User: How can a small helical binder cover a patch of leucines, isoleucines and phenylalanines while accommodating the charged residues around it? The target is a CooT family nickel-binding protein from Candidatus Lokiarchaeota.

Target sequence: MCEFKVIKKNDGSQILEDIVILSYTEDNELLFKDIIGMGEILKSALIVDVNTLNQTCVVLEHPLIQDFVGMIEKINSKTILKEDIEKFEKQLVSLKESII

Starting minibinder: AEDIEDLAELLKMIFRQFEIRLGILFAAENADDNGDDDDDDDDDEISELLQRLRKMMEEVLEIIISSREKG

Reply: The binder starts by laying two helices across that patch. All structures and outcomes here are model predictions, untested by experiment.

User: Is the first trial, L7H with A8L, likely to hurt binding?

Reply: No, it should help, and this becomes the working design. In the first helix, His7, like the leucine before it, finds no steady partner, while Leu8 grazes target Ile99. The benefit may be indirect, since binder Met57 gains target Phe68 and Phe88, although binder Leu10 loses target Leu60.

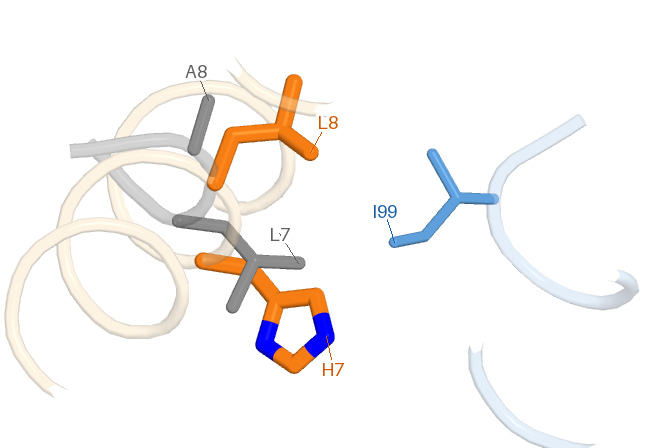
L7H and A8L near target Ile99, with old side chains gray, new ones orange and target residues blue. These views use one predicted model apiece and draw its polar contacts as dashes; the discussion ignores those that don't recur across predictions.

User: Is M56H enhancing, neutral or detrimental?

Reply: Predicted to be neutral, so Met56 stays. In the second helix, histidine keeps methionine's contacts with target Glu89 and Leu92 and adds hydrogen bonds to Glu89 and Lys96. These may merely repay the cost of shedding water.

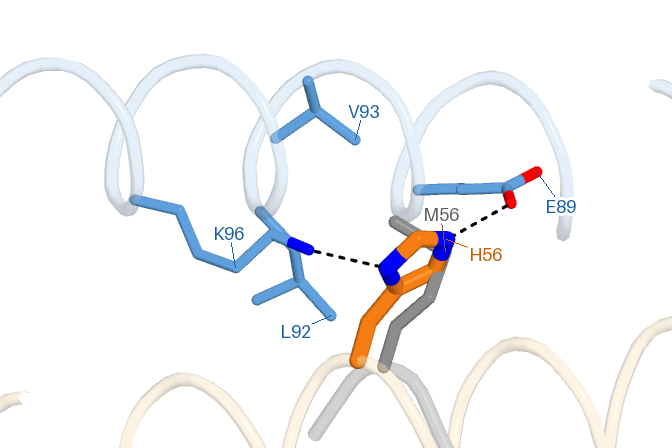
M56H with target Glu89, Leu92, Val93 and Lys96.

User: What's the verdict on E29M with I46S?

Reply: Unfavourable, with weaker predicted binding, so neither is kept. Binder position 29 loses a marginal touch on target Ile75. The likelier cause is in the second helix, where Ile46 rests against target Leu81, Lys82 and Ile85, and small, polar serine holds none of them.

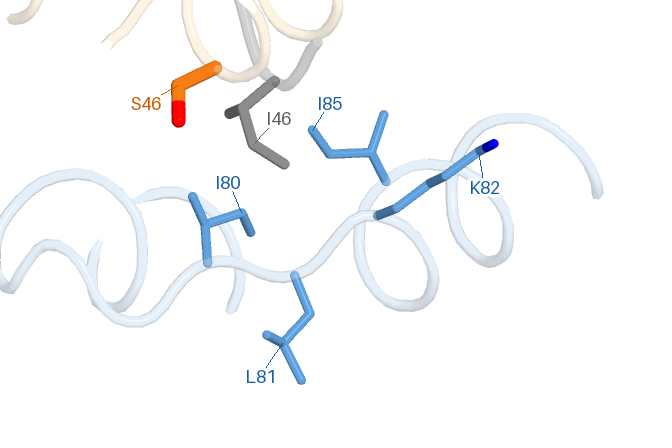
I46S with target Leu81, Lys82 and Ile85.

User: Does R52F with S67D improve or worsen binding?

Reply: It greatly worsens predicted binding and is dropped. No reliable complex emerges. Phenylalanine cannot replace Arg52's salt bridge to target Glu89, and aspartate adds charge where Ser67 grazes target Ile99. Either second-helix substitution could be responsible.

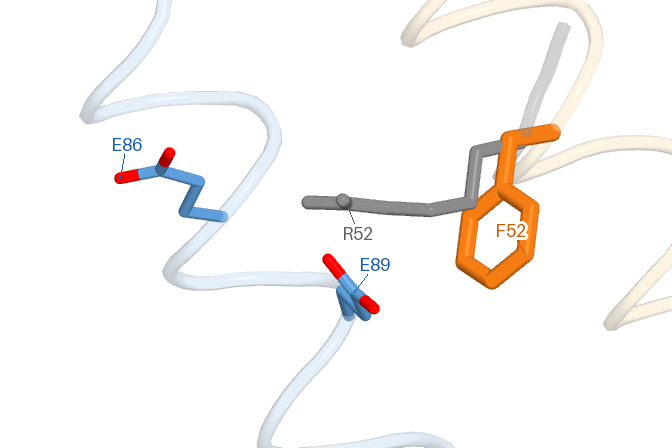
R52F with target Glu86 and Glu89.

User: Would ordering L11K with E45N give me a better binder?

Reply: No, a far worse one is predicted, with no dependable placement, so both are discarded. Lysine puts charge where binder Leu11 nestles against target His62, Leu95 and Ile99, while asparagine forfeits binder Glu45's salt bridge to target Lys82.

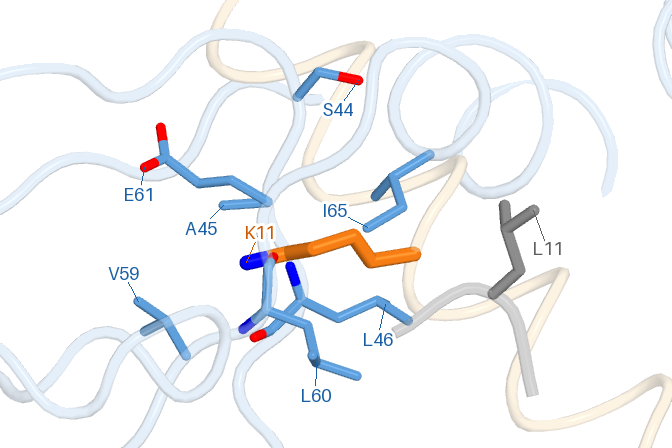
L11K, overlaid on the earlier pose, near target Leu46, Leu60 and Ile65.

User: Is I14T with M57L likely to hurt?

Reply: No, binding probably stays the same, and so does the working design. In the first helix, Thr14 keeps isoleucine's contact with target His62 and adds Ile65. In the second, Leu57 retains target Leu92 but loses methionine's reach to Phe68 and Phe88. Gain and loss may cancel.

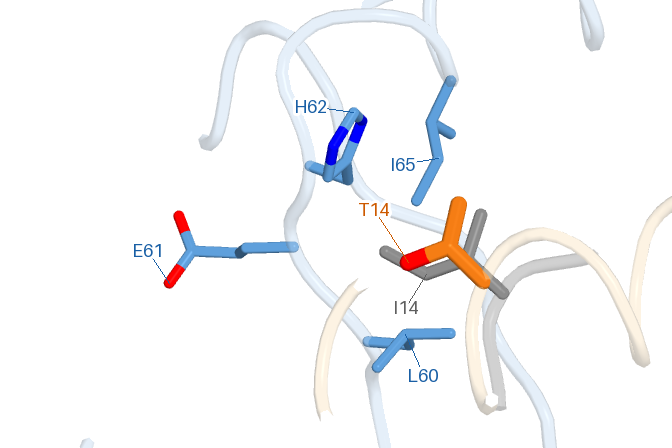
I14T with target Leu60, His62 and Ile65.

User: How would you classify L8E with M57W?

Reply: Strongly detrimental in the prediction, and not retained. The binder's position becomes uncertain. Tryptophan may be too bulky for Met57's place among target Phe68, Phe88 and Leu92, or glutamate may sit poorly near target Ile99.

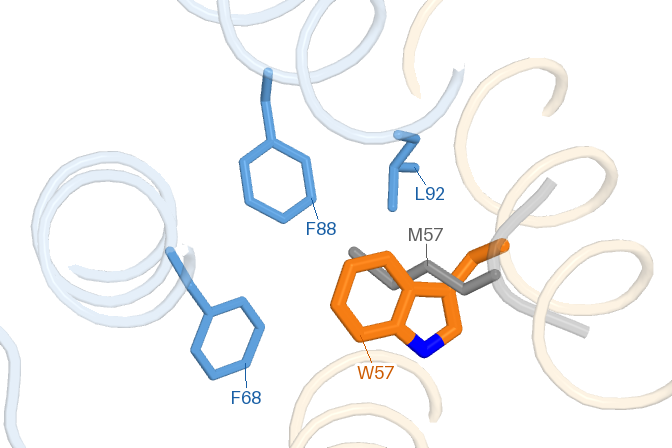
M57W with target Phe68, Phe88 and Leu92.

User: And the verdict on Q17V with L50V?

Reply: Unfavourable: modelled binding weakens, and both are set aside. First-helix position 17 trades target Leu46 and Val48 for Phe68 and Ile72. Second-helix Leu50 contacts target Ile75 and Ile85, whereas valine only brushes Ile75. The shorter side chains may fill the interface less well.

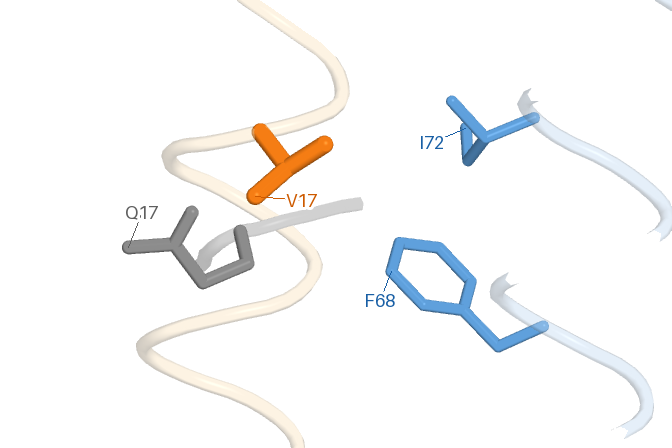
Q17V with target Phe68 and Ile72, the old binder overlaid on the new pose.

User: Does I14S improve or worsen things?

Reply: It sharply worsens predicted binding, so Ile14 stays. Isoleucine leans on target His62, but serine yields no credible complex. Since threonine is tolerated alongside M57L, this position probably needs some nonpolar bulk.

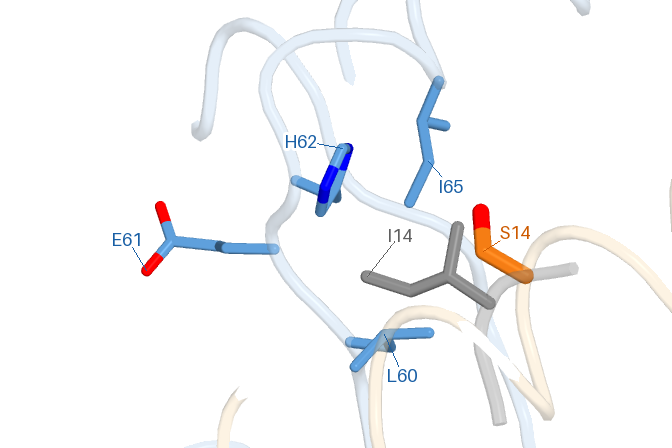
I14S with target Leu60, His62 and Ile65.

User: Would L10V with L49A be a better binder to order?

Reply: No, an equivalent one is expected, so neither carries forward. Val10 preserves leucine's contact with target Asn10. In the second helix, Ala49 lets go of target Lys82 but still meets Ili85's side of the patch, suggesting that neither site needs a full leucine.

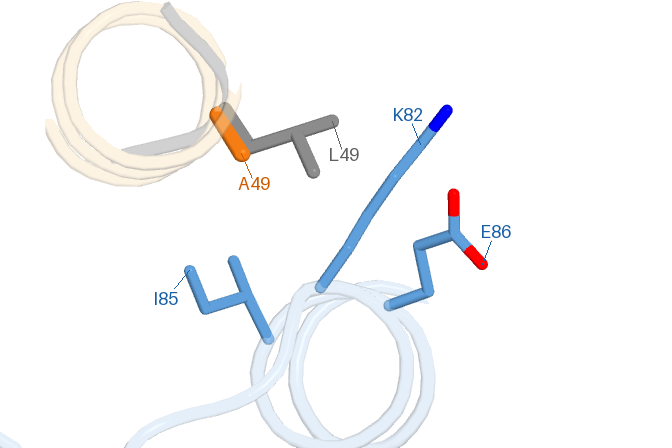
L49A with target Lys82, Ile85 and Glu86.

User: Is Q17H with V60A likely to harm the interaction?

Reply: Yes, it likely does serious harm, and is rejected. No trustworthy arrangement emerges. A rigid ring may fit poorly where binder Gln17 meets target Leu46 and Val48, and alanine shortens binder Val60, which rests on target Lys96. Their effects cannot be separated.

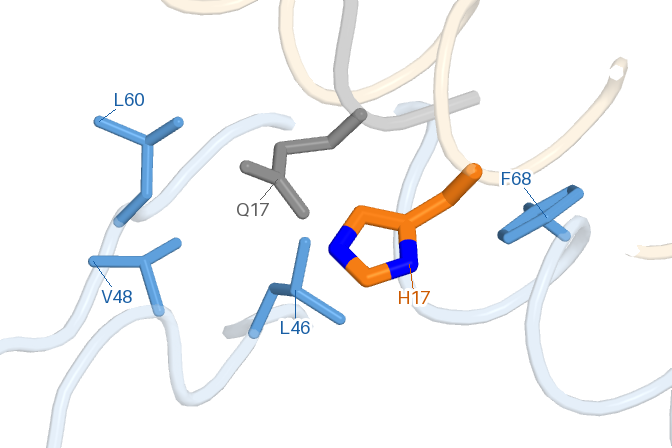
Q17H with target Leu46, Val48, Leu60 and Phe68.

User: Enhancing, neutral or detrimental for D6I with L10T?

Reply: Enhancing, by prediction, and both join the working design. The binder shifts: unlike the aspartate it replaces, Ile6 contacts target Asn10, while position 10 moves from Asn10 to target His62 and Ile65. Binder His7 now hydrogen-bonds to His62, and binder Ile4 reaches target Ile99, while binder Leu11 leaves both. The reseated first helix may explain the gain.

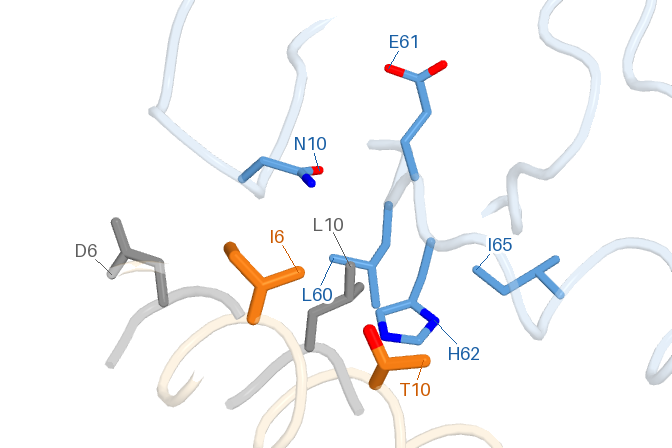
D6I and L10T with target Asn10, His62 and Ile65, the old binder overlaid on the new pose.

User: What's the verdict on E9L?

Reply: Favourable: computed binding improves, and Leu9 is kept. Both residues lie against target Lys9 and Leu60 from the first helix, but leucine gives up the salt bridge to Lys9. Nonpolar contact with Leu60 and the lysine's hydrocarbon stem is apparently worth more.

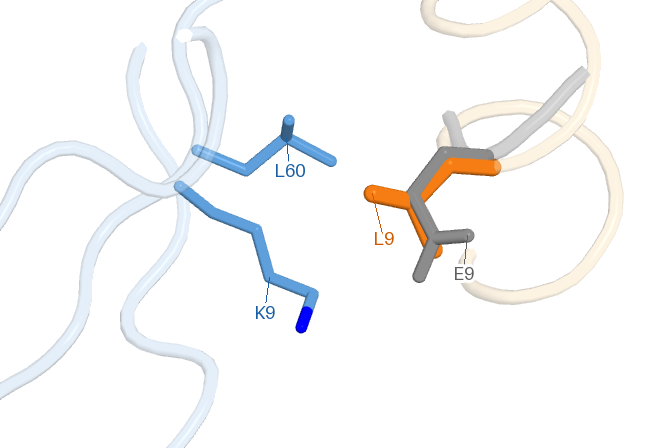
E9L with target Lys9 and Leu60.

User: Does Q17R with R21A improve or worsen binding?

Reply: It improves predicted binding, and both carry forward. Arg17 keeps the contact glutamine now makes with target Phe68 and adds Leu46. A turn along, Ala21 only skims target Ile72, Ile75 and Asn76, where arginine leaned on Ile72. Binder Phe18 and Leu25 gain target Ile75, perhaps because the helix can settle closer.

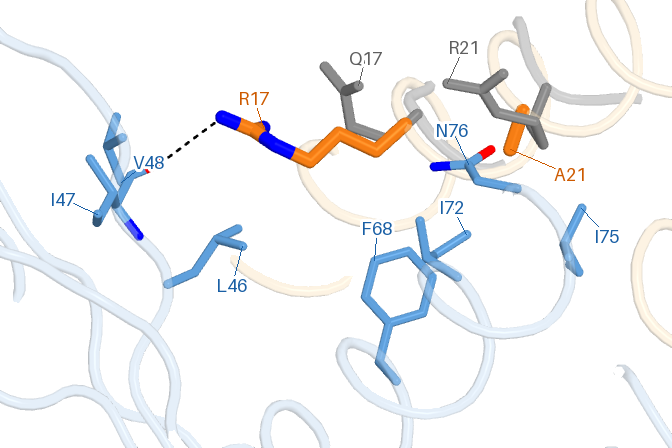
Q17R and R21A with target Leu46, Phe68, Ile72, Ile75 and Asn76.

User: Would ordering I46K get me a better binder?

Reply: No, a much worse one is predicted, so Ile46 remains. Isoleucine fits against target Leu81, Lys82 and Ile85, while lysine leaves no convincing bound structure. Together with the serine result, this suggests a need for hydrophobic bulk, and Lys82 may also repel the new charge.

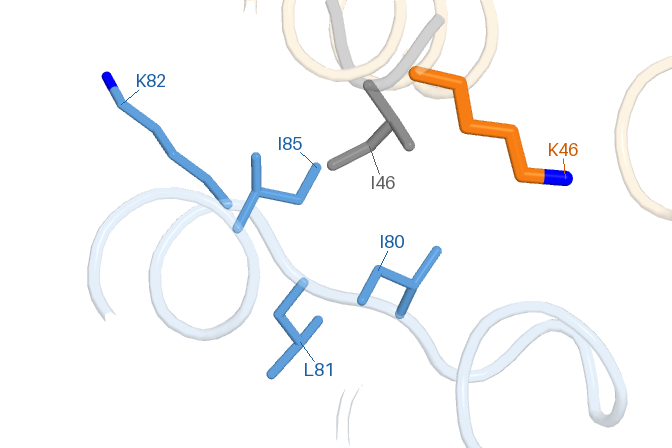
I46K, overlaid on the earlier pose, with target Leu81, Lys82 and Ile85.

User: Is I14F with S67K likely to hurt?

Reply: No, binding probably holds level, and neither is adopted. Ile14 now meets target Phe68, and phenylalanine adds Leu64, Ile65 and Phe88. Lys67 goes beyond serine's light touch on target Ile99, hydrogen-bonding to its backbone. However, binder Ile4 and Ile63 lose Ile99, possibly offsetting the gains.

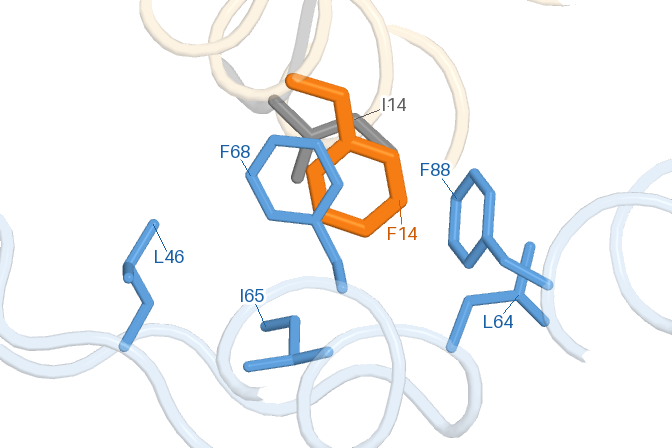
I14F with target Leu64, Ile65, Phe68 and Phe88.

User: Which design comes out best, and what does this target want?

Reply: The best carries D6I, L7H, A8L, E9L, L10T, Q17R and R21A, and is predicted to bind far better than the start.

Final sequence: AEDIEIHLLTLKMIFRRFEIALGILFAAENADDNGDDDDDDDDDEISELLQRLRKMMEEVLEIIISSREKG

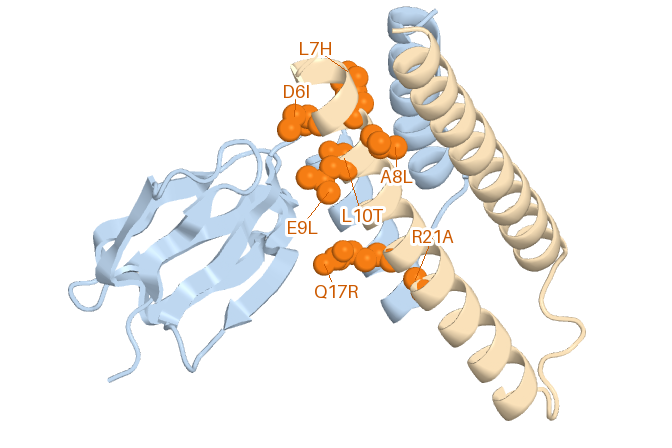
The final complex, with the target pale blue, the binder pale orange and changed side chains as orange spheres.

The predictions favor a largely nonpolar face with polar partners at its edges. On the binder's first helix, that means Leu9 against target Lys9 and Leu60, and some nonpolar bulk at 14 beside Phe18 over target Phe68. Ile6 with Thr10, and long Arg17 with small Ala21, are favored as pairs, and His7 supplies a hydrogen bond to target His62.

On the second helix, they favor hydrophobic Ile46 against target Leu81 and Ile85, with Leu53, Met57 and Val60 covering the stretch around target Phe88 and Leu92. Binder Glu45 and Arg52 keep their salt bridges to target Lys82 and Glu89, though neither is tested alone.

The clearest things to avoid are serine at binder position 14 and lysine at 46. Serine at 46, lysine at 11, tryptophan at 57 and shorter side chains at 50 or 60 are suspect, but appear only in paired substitutions.